Student: The target is a Bet v I/Major latex protein domain-containing protein from Pentapetalae.

Target sequence: MAEETQPRWEGKATAELKGPTPDQVWPFLADFCNVHKVFPAVDTCCRIDGVQGQPGLIRYCTSTALGDDSDPSKLKWANERLLMMDPSKKCFSYEVLDNNMGFKNYVATVRVMPMNDEDGKMRGCMIEWSFVSNPVEGWGLQDLSSLIDISVQSMAKKIENAIQEASG

Starting nanobody: EVQLVESGGGLVQPGGSLRLSCAASGFTFSKKGMSWVRQAPGKGLEWIGRITYDGRTYYNPSLQSLVTISRDNSKNTLYLQMNSLRAEDTATYYCARFGWKDNKFTIYWGQGTTVTVSS

Here is the predicted structure of the unmutated complex.
Amino acid sequence: MAEETQPRWEGKATAELKGPTPDQVWPFLADFCNVHKVFPAVDTCCRIDGVQGQPGLIRYCTSTALGDDSDPSKLKWANERLLMMDPSKKCFSYEVLDNNMGFKNYVATVRVMPMNDEDGKMRGCMIEWSFVSNPVEGWGLQDLSSLIDISVQSMAKKIENAIQEASG
Amino acid sequence: EVQLVESGGGLVQPGGSLRLSCAASGFTFSKKGMSWVRQAPGKGLEWIGRITYDGRTYYNPSLQSLVTISRDNSKNTLYLQMNSLRAEDTATYYCARFGWKDNKFTIYWGQGTTVTVSS
């Protein structure tokens, strides 16, 4: 009933990393079951099934930042399944399975693209995080989009810093 | 109703320092975590950090050496101290409360305060 009258949600956020190449950035994103090391909203992440890099890999993620700091019973969590991963295109997608945040039929696609200046020389790269979902119960689309934007910007900075530290 | 009002923005020279304040009302401030977020012209939202209800802080690693978040629960006020400011720190700075109320996720934003770092 409600699905027939509501369009699916779509959104996209991008963040720039100045200096790093896509080859340098991709390993941080491709490490599917270690997303908590780069994605600030995720506190813990572990593999619960599947093989790294292959469709069917499932990660279990938790977040206190999306919950309520004063009420541990409000811990937020999700199981997420890798749908595809293409290292040559620096792209992967995943879906959210069981979760306590209201997500239904949520699919995200993450890709890394070179960022070139007007002369065609690479000056860094861009991370694009896009999603398609049924309306998420308990959320507004604008609030979800803002959270994704904040998360992608923060993730890009964390990866950028990690690469700079390694090269110094 | 939740209200967040930032203040303390303005023009500052490179290398300078600035403290922003956020006056909160309409909720029990002492029981809620608070965040700072900024947006440079033409850019996306950049998370600066958060402080939990009991004072623990978490920062964007790229900004951690430049900023300090604190709170005064007796005044319902959130603070952002910024040091060694650079031109790239020019942005609108927002305080925000992320969270759930009545099983709805909501981001409560202030109006924002503009910081311009320029000679």

Tutor: All structures and binding changes here are computed predictions, unconfirmed by measurement.

Student: Numbering sequentially along each chain, what does F105R in the binder's CDR3 do?

Tutor: It is predicted to diminish binding sharply. In the parent, Phe105 rests against the target's Leu66 and Trp139, and its backbone hydrogen-bonds to that of Gly138. The mutant cannot be placed reliably, but a charged side chain probably suits those nonpolar neighbors poorly.

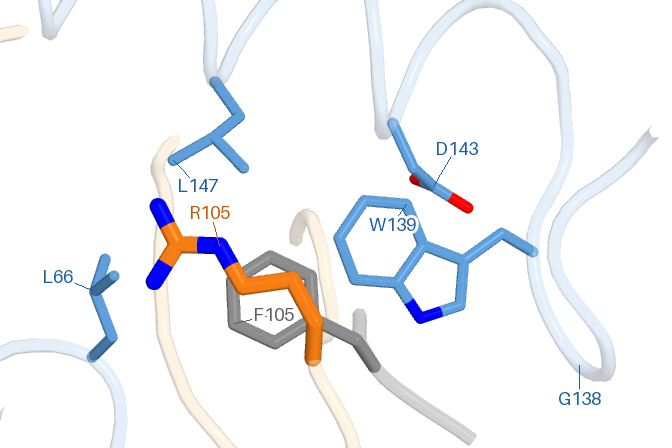
F105R, with the old side chain gray, the new one orange, and target residues including Leu66, Gly138 and Trp139 blue. These views use one predicted model apiece and draw its polar contacts as dashes; the text counts only contacts that most of the models share.

Student: And F105Y, which keeps the ring?

Tutor: The calculation disfavors it too, though less severely. Tyrosine adds only a hydroxyl, which may be awkward to fit or costly to bury beside the target's Leu66 and Trp139. That is an inference, since the mutant's binding arrangement is uncertain.

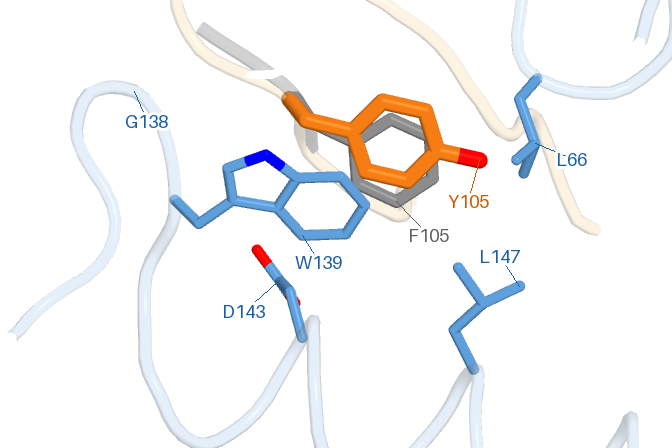
F105Y beside target residues Leu66, Gly138 and Trp139.

Student: What about W100D, also in CDR3?

Tutor: It is expected to reduce affinity greatly. Trp100 lies against the target's Lys76, Met101 and Trp139 and hydrogen-bonds to the backbone of Leu66. No dependable structure emerges for the mutant, but a small, charged aspartate could hardly replace the broad surface of an indole.

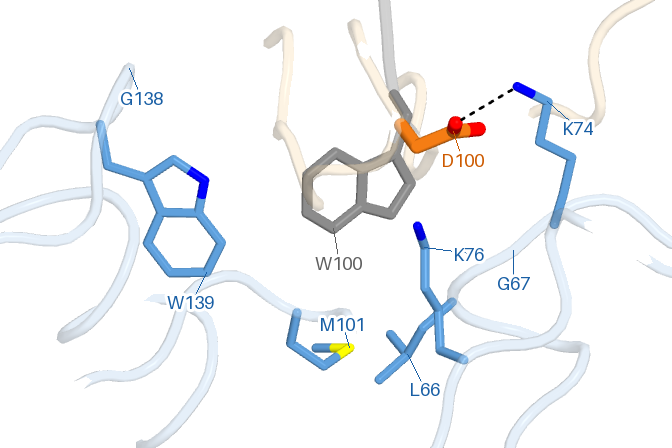
W100D with target residues Leu66, Lys76, Met101 and Trp139.

Student: How does R50Y+K104P+F105I+T106K fare?

Tutor: The calculation strongly disfavors it. It removes the salt bridge from Arg50 in CDR2 to the target's Asp69, puts a rigid proline where Lys104 meets the target's Gly138, and takes away the Phe105 ring. The new contacts are unresolved, and no single mutation can be blamed.

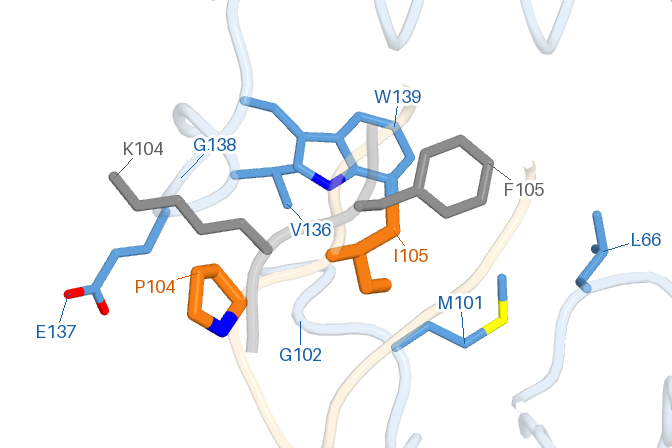
F105I and K104P near target residues Leu66, Gly138 and Trp139.

Student: And Y53N+F105L+T106I+I107T?

Tutor: This set is predicted to diminish binding substantially. In the parent, Tyr53 in CDR2 touches the target's Asp69 and Ser70, while Ile107 in CDR3 leans on its Asp143. Both become smaller, and position 105 again loses its ring. Lost contact surface is plausible, although there is no trustworthy model of the mutant complex.

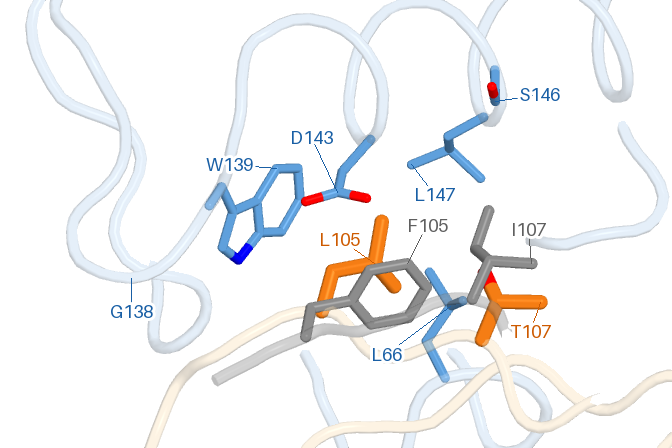
F105L and I107T with target residues Leu66, Trp139 and Asp143.

Student: What happens with T106R in CDR3?

Tutor: It is predicted to boost binding greatly, and this mutant becomes the parent. Thr106 only grazes Asp143, on a target helix, whereas the longer, positively charged arginine forms a salt bridge with it. The binder's Ile107 also gains a backbone hydrogen bond to Asp143. These gains appear to outweigh the loss of the bridge between Arg50 and the target's Asp69.

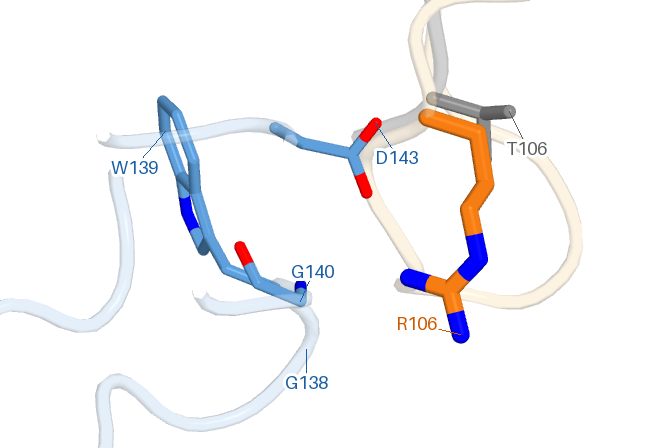
T106R with target residues Gly138, Trp139, Gly140 and Asp143.

Student: On that parent, what does T52R+Y53S+W100S+K104R do?

Tutor: It is expected to reduce affinity markedly. The arginines at 52 and 104 preserve contact with the target's Asp69 and Gly138, respectively. Ser53, however, only brushes Asp69 and Ser70, and Ser100 trades the tryptophan's contacts for a faint touch on the target's Lys76. That looks like the largest loss, though this mutant does not isolate it.

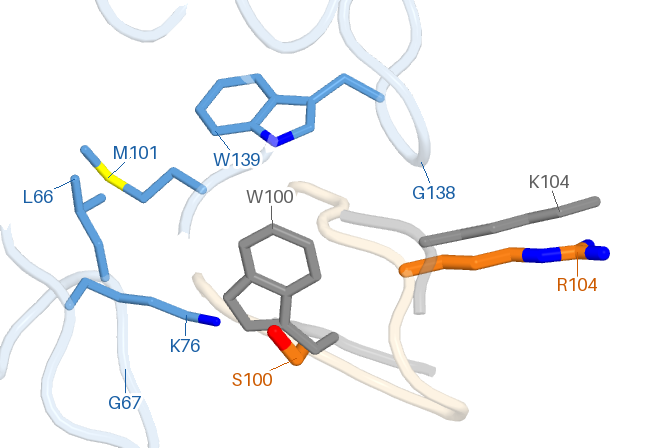
W100S and K104R near target residues Lys76, Met101, Gly138 and Trp139.

Student: What about Y53S alone?

Tutor: It is disfavored by the calculation. The tyrosine lies against the target's Asp69 and Ser70, while serine scarcely reaches Ser70. In this parent, the larger side chain seems to supply useful contact from CDR2.

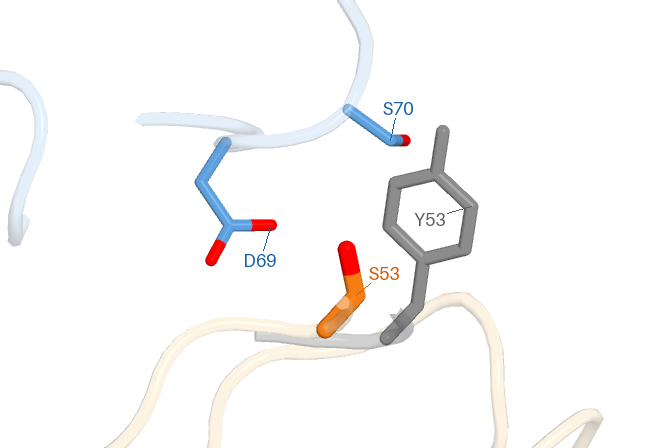
Y53S beside target residues Asp69 and Ser70.

Student: And Y53S+Y58N+G99S+I107S?

Tutor: Together they are expected to enhance affinity, and all are carried into the new parent. Ser107 keeps the backbone hydrogen bond to the target's Asp143 and adds another through its hydroxyl, a natural partner for a carboxylate. Ser53, Asn58 and Ser99 make no consistent target contact.

The binder also shifts. Trp100 now reaches the target's Ala65, and Asn103 meets its Lys76 and Asn100. In exchange, Val37 leaves the target's Ile150, and Phe105 loses its Leu66 contact and its backbone bond to Gly138. The shift might explain why Y53S is tolerated here, but the credit belongs to the whole set.

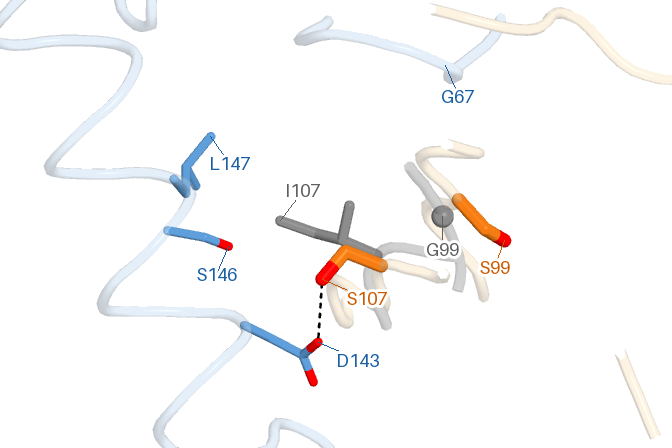
I107S and G99S with target residues Gly67, Asp143, Ser146 and Leu147.

Student: What does N103P do in CDR3?

Tutor: The calculation heavily disfavors it. Proline removes the polar side chain lying against the target's Lys76 and Asn100, and it restricts the backbone. Either effect could matter, and the mutant's placement is too uncertain to separate them.

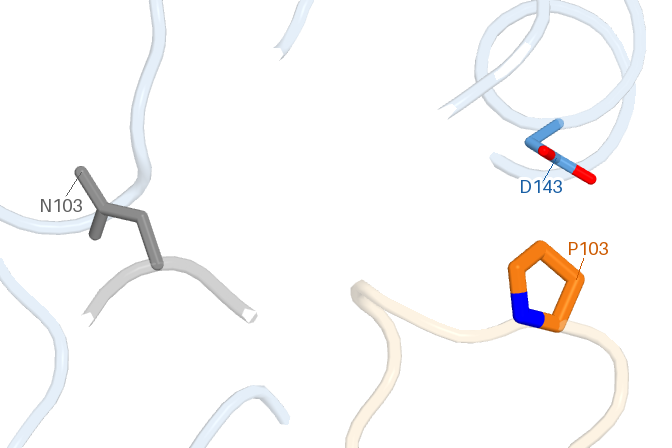
N103P with target residue Asp143, the old binder overlaid on the new pose.

Student: Suppose position 106 returns to threonine, with R106T?

Tutor: That is predicted to diminish binding severely. In this parent, Arg106 both pairs with the target's Asp143 and hydrogen-bonds to the backbone of Gly138. The mutant's contacts are unclear, but threonine lacks the charge and probably the reach. The calculation thus prefers arginine in both backgrounds.

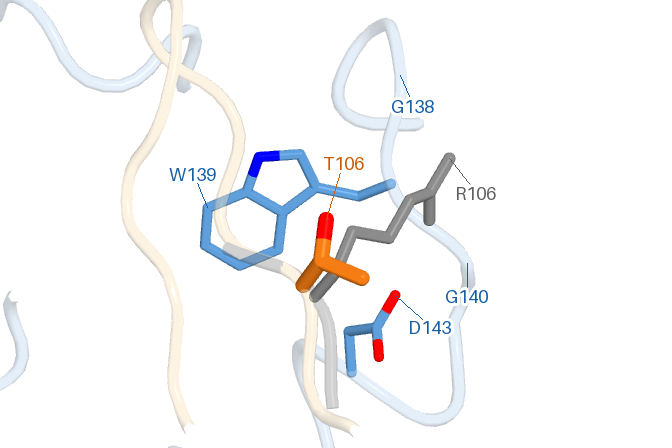
R106T beside target residues Gly138 and Asp143.

Student: How about F98Y+S99T+R106N+S107N?

Tutor: These CDR3 mutations are expected to reduce affinity by a wide margin. Phe98 sits against the target's nonpolar Leu66 and Ile150, where a hydroxyl may be unwelcome. Asn106 cannot form the salt bridge to Asp143, and Ser107's hydroxyl goes too. Without a reliable structure, their contributions remain unknown.

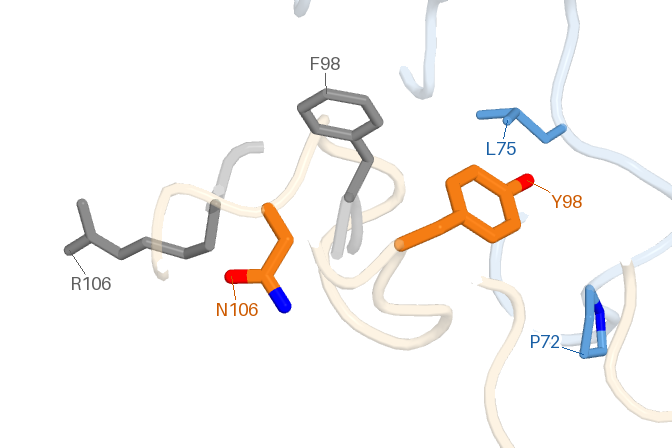
F98Y and R106N with target residues Pro72 and Leu75, the old binder overlaid on the new pose.

Student: What does a neutral side chain do at position 100, as in W100Q?

Tutor: It is strongly disfavored by the calculation. Glutamine can donate a hydrogen bond, as tryptophan does to the target's Leu66 backbone, but it has no ring to spread across Ala65, Lys76, Met101 and Trp139. Its own contacts are undetermined, yet the result suggests that a donor alone is insufficient.

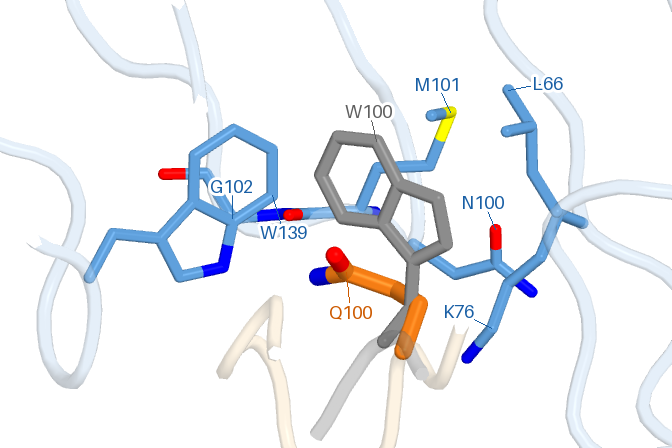
W100Q with target residues Leu66, Lys76, Met101 and Trp139, the old binder overlaid on the new pose.

Student: And S99R+W100M+N103H+K104H?

Tutor: The combination is predicted to diminish binding greatly. A flexible methionine replaces the indole, while histidines replace Asn103 and Lys104, the latter of which runs along the target's Glu137, Gly138 and Trp139. Much of CDR3's contact surface changes at once, and no clear binding mode remains to interpret.

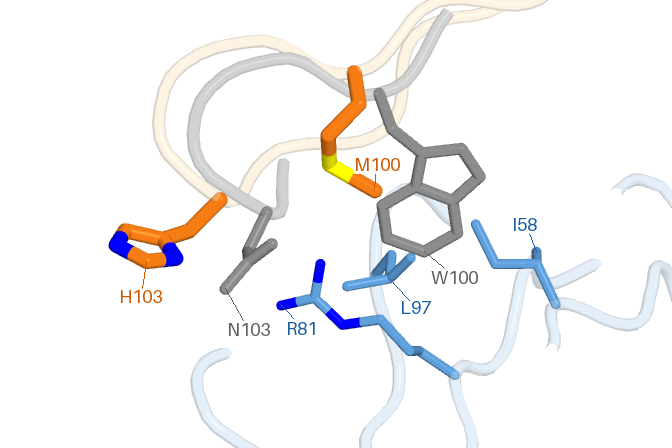
W100M and N103H with target residues Ile58, Arg81 and Leu97, the old binder overlaid on the new pose.

Student: What about W100S by itself?

Tutor: Even alone, it is expected to reduce affinity steeply. The model does not settle on a placement, but serine is presumably too small to fill the space Trp100 occupies beside the target's Lys76, Met101 and Trp139.

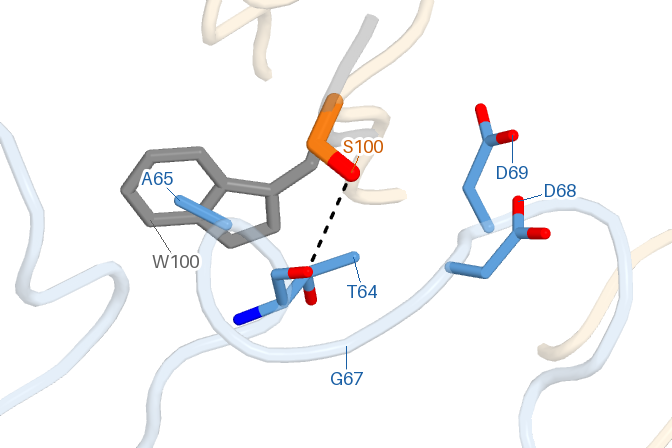
W100S with target residues Ala65, Gly67 and Asp68, the old binder overlaid on the new pose.

Student: And the aromatic replacement W100Y?

Tutor: The calculation strongly disfavors that as well. Tyrosine's ring is smaller, and its donor sits differently from the indole NH. Its contacts cannot be assigned with confidence, but the site seems to need tryptophan's particular size and shape.

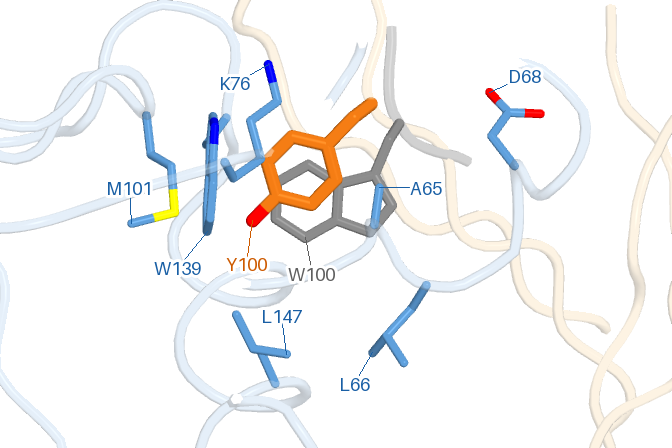
W100Y among target residues Ala65, Leu66, Lys76, Met101 and Trp139.

Student: How does W100E compare with the parent?

Tutor: It is predicted to diminish binding drastically. Glutamate could in principle pair with the target's Lys76, but no credible complex supports this. As with the other replacements, losing the indole is the simplest explanation.

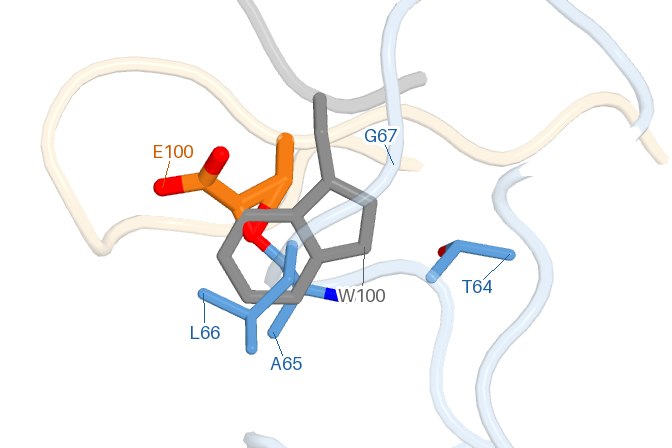
W100E with target residues Ala65, Leu66 and Gly67, the old binder overlaid on the new pose.

Student: What does T52R+D54N+R56K+S107I do?

Tutor: Predicted affinity is essentially unchanged, so the parent stays. In CDR2, Arg52 only skims the target's Asp68 and Asp69, while Asn54 and Lys56 make no lasting contact. Ile107 keeps the backbone bond to the target's Asp143 but lacks serine's side-chain bond.

Elsewhere, the binder's Gly33 and Ser35 gain hydrogen bonds to Asp69 and Asp68, respectively, and Phe98 meets the target's Gly67. Trp100 loses its contact with Ala65 and its bond to Leu66, and Asn103 leaves Lys76. The gains and losses may roughly cancel.

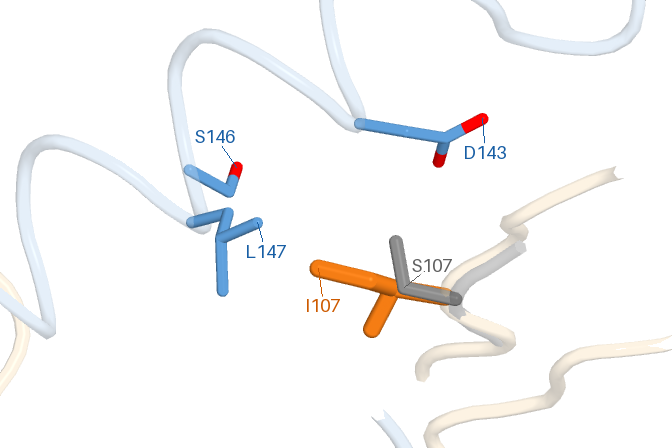
S107I beside target residues Asp143, Ser146 and Leu147.

Student: Which design ranks highest overall?

Tutor: The one carrying Y53S+Y58N+G99S+T106R+I107S, which is predicted to bind far better than the starting nanobody and has a confidently modelled interface.

Its sequence is: EVQLVESGGGLVQPGGSLRLSCAASGFTFSKKGMSWVRQAPGKGLEWIGRITSDGRTNYNPSLQSLVTISRDNSKNTLYLQMNSLRAEDTATYYCARFSWKDNKFRSYWGQGTTVTVSS

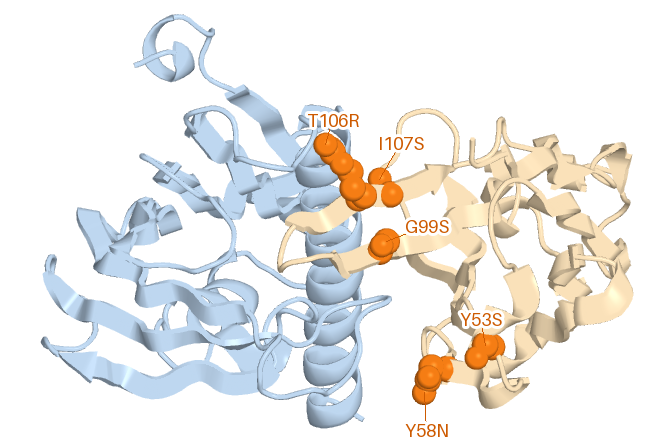
The final complex, with the target pale blue, the binder pale orange, and side chains that differ from the start as orange spheres.

Student: So what does this target want from a binder?

Tutor: The predictions favor a CDR3 that combines aromatic packing with polar bonds to the target's Asp143. The clearest preferences are tryptophan at 100, against the target's Lys76, Met101 and Trp139; phenylalanine at 105, which in the final design touches Trp139, Asp143 and Leu147; and arginine at 106, reaching Asp143 and the Gly138 backbone. Serine suits position 107, though its benefit is never isolated and isoleucine makes the same backbone bond.

The binder's Phe98, Asn103 and Lys104 extend the modelled interface. In the framework, Leu45 and Trp109 rest on the target's helical Ser146 and Ile150, and Lys43 pairs with its Glu16, although no mutant tests these framework positions.

The predictions argue against replacing Trp100, even with tyrosine, adding charge or a hydroxyl at 105, shortening Arg106 to threonine, or putting proline at 103.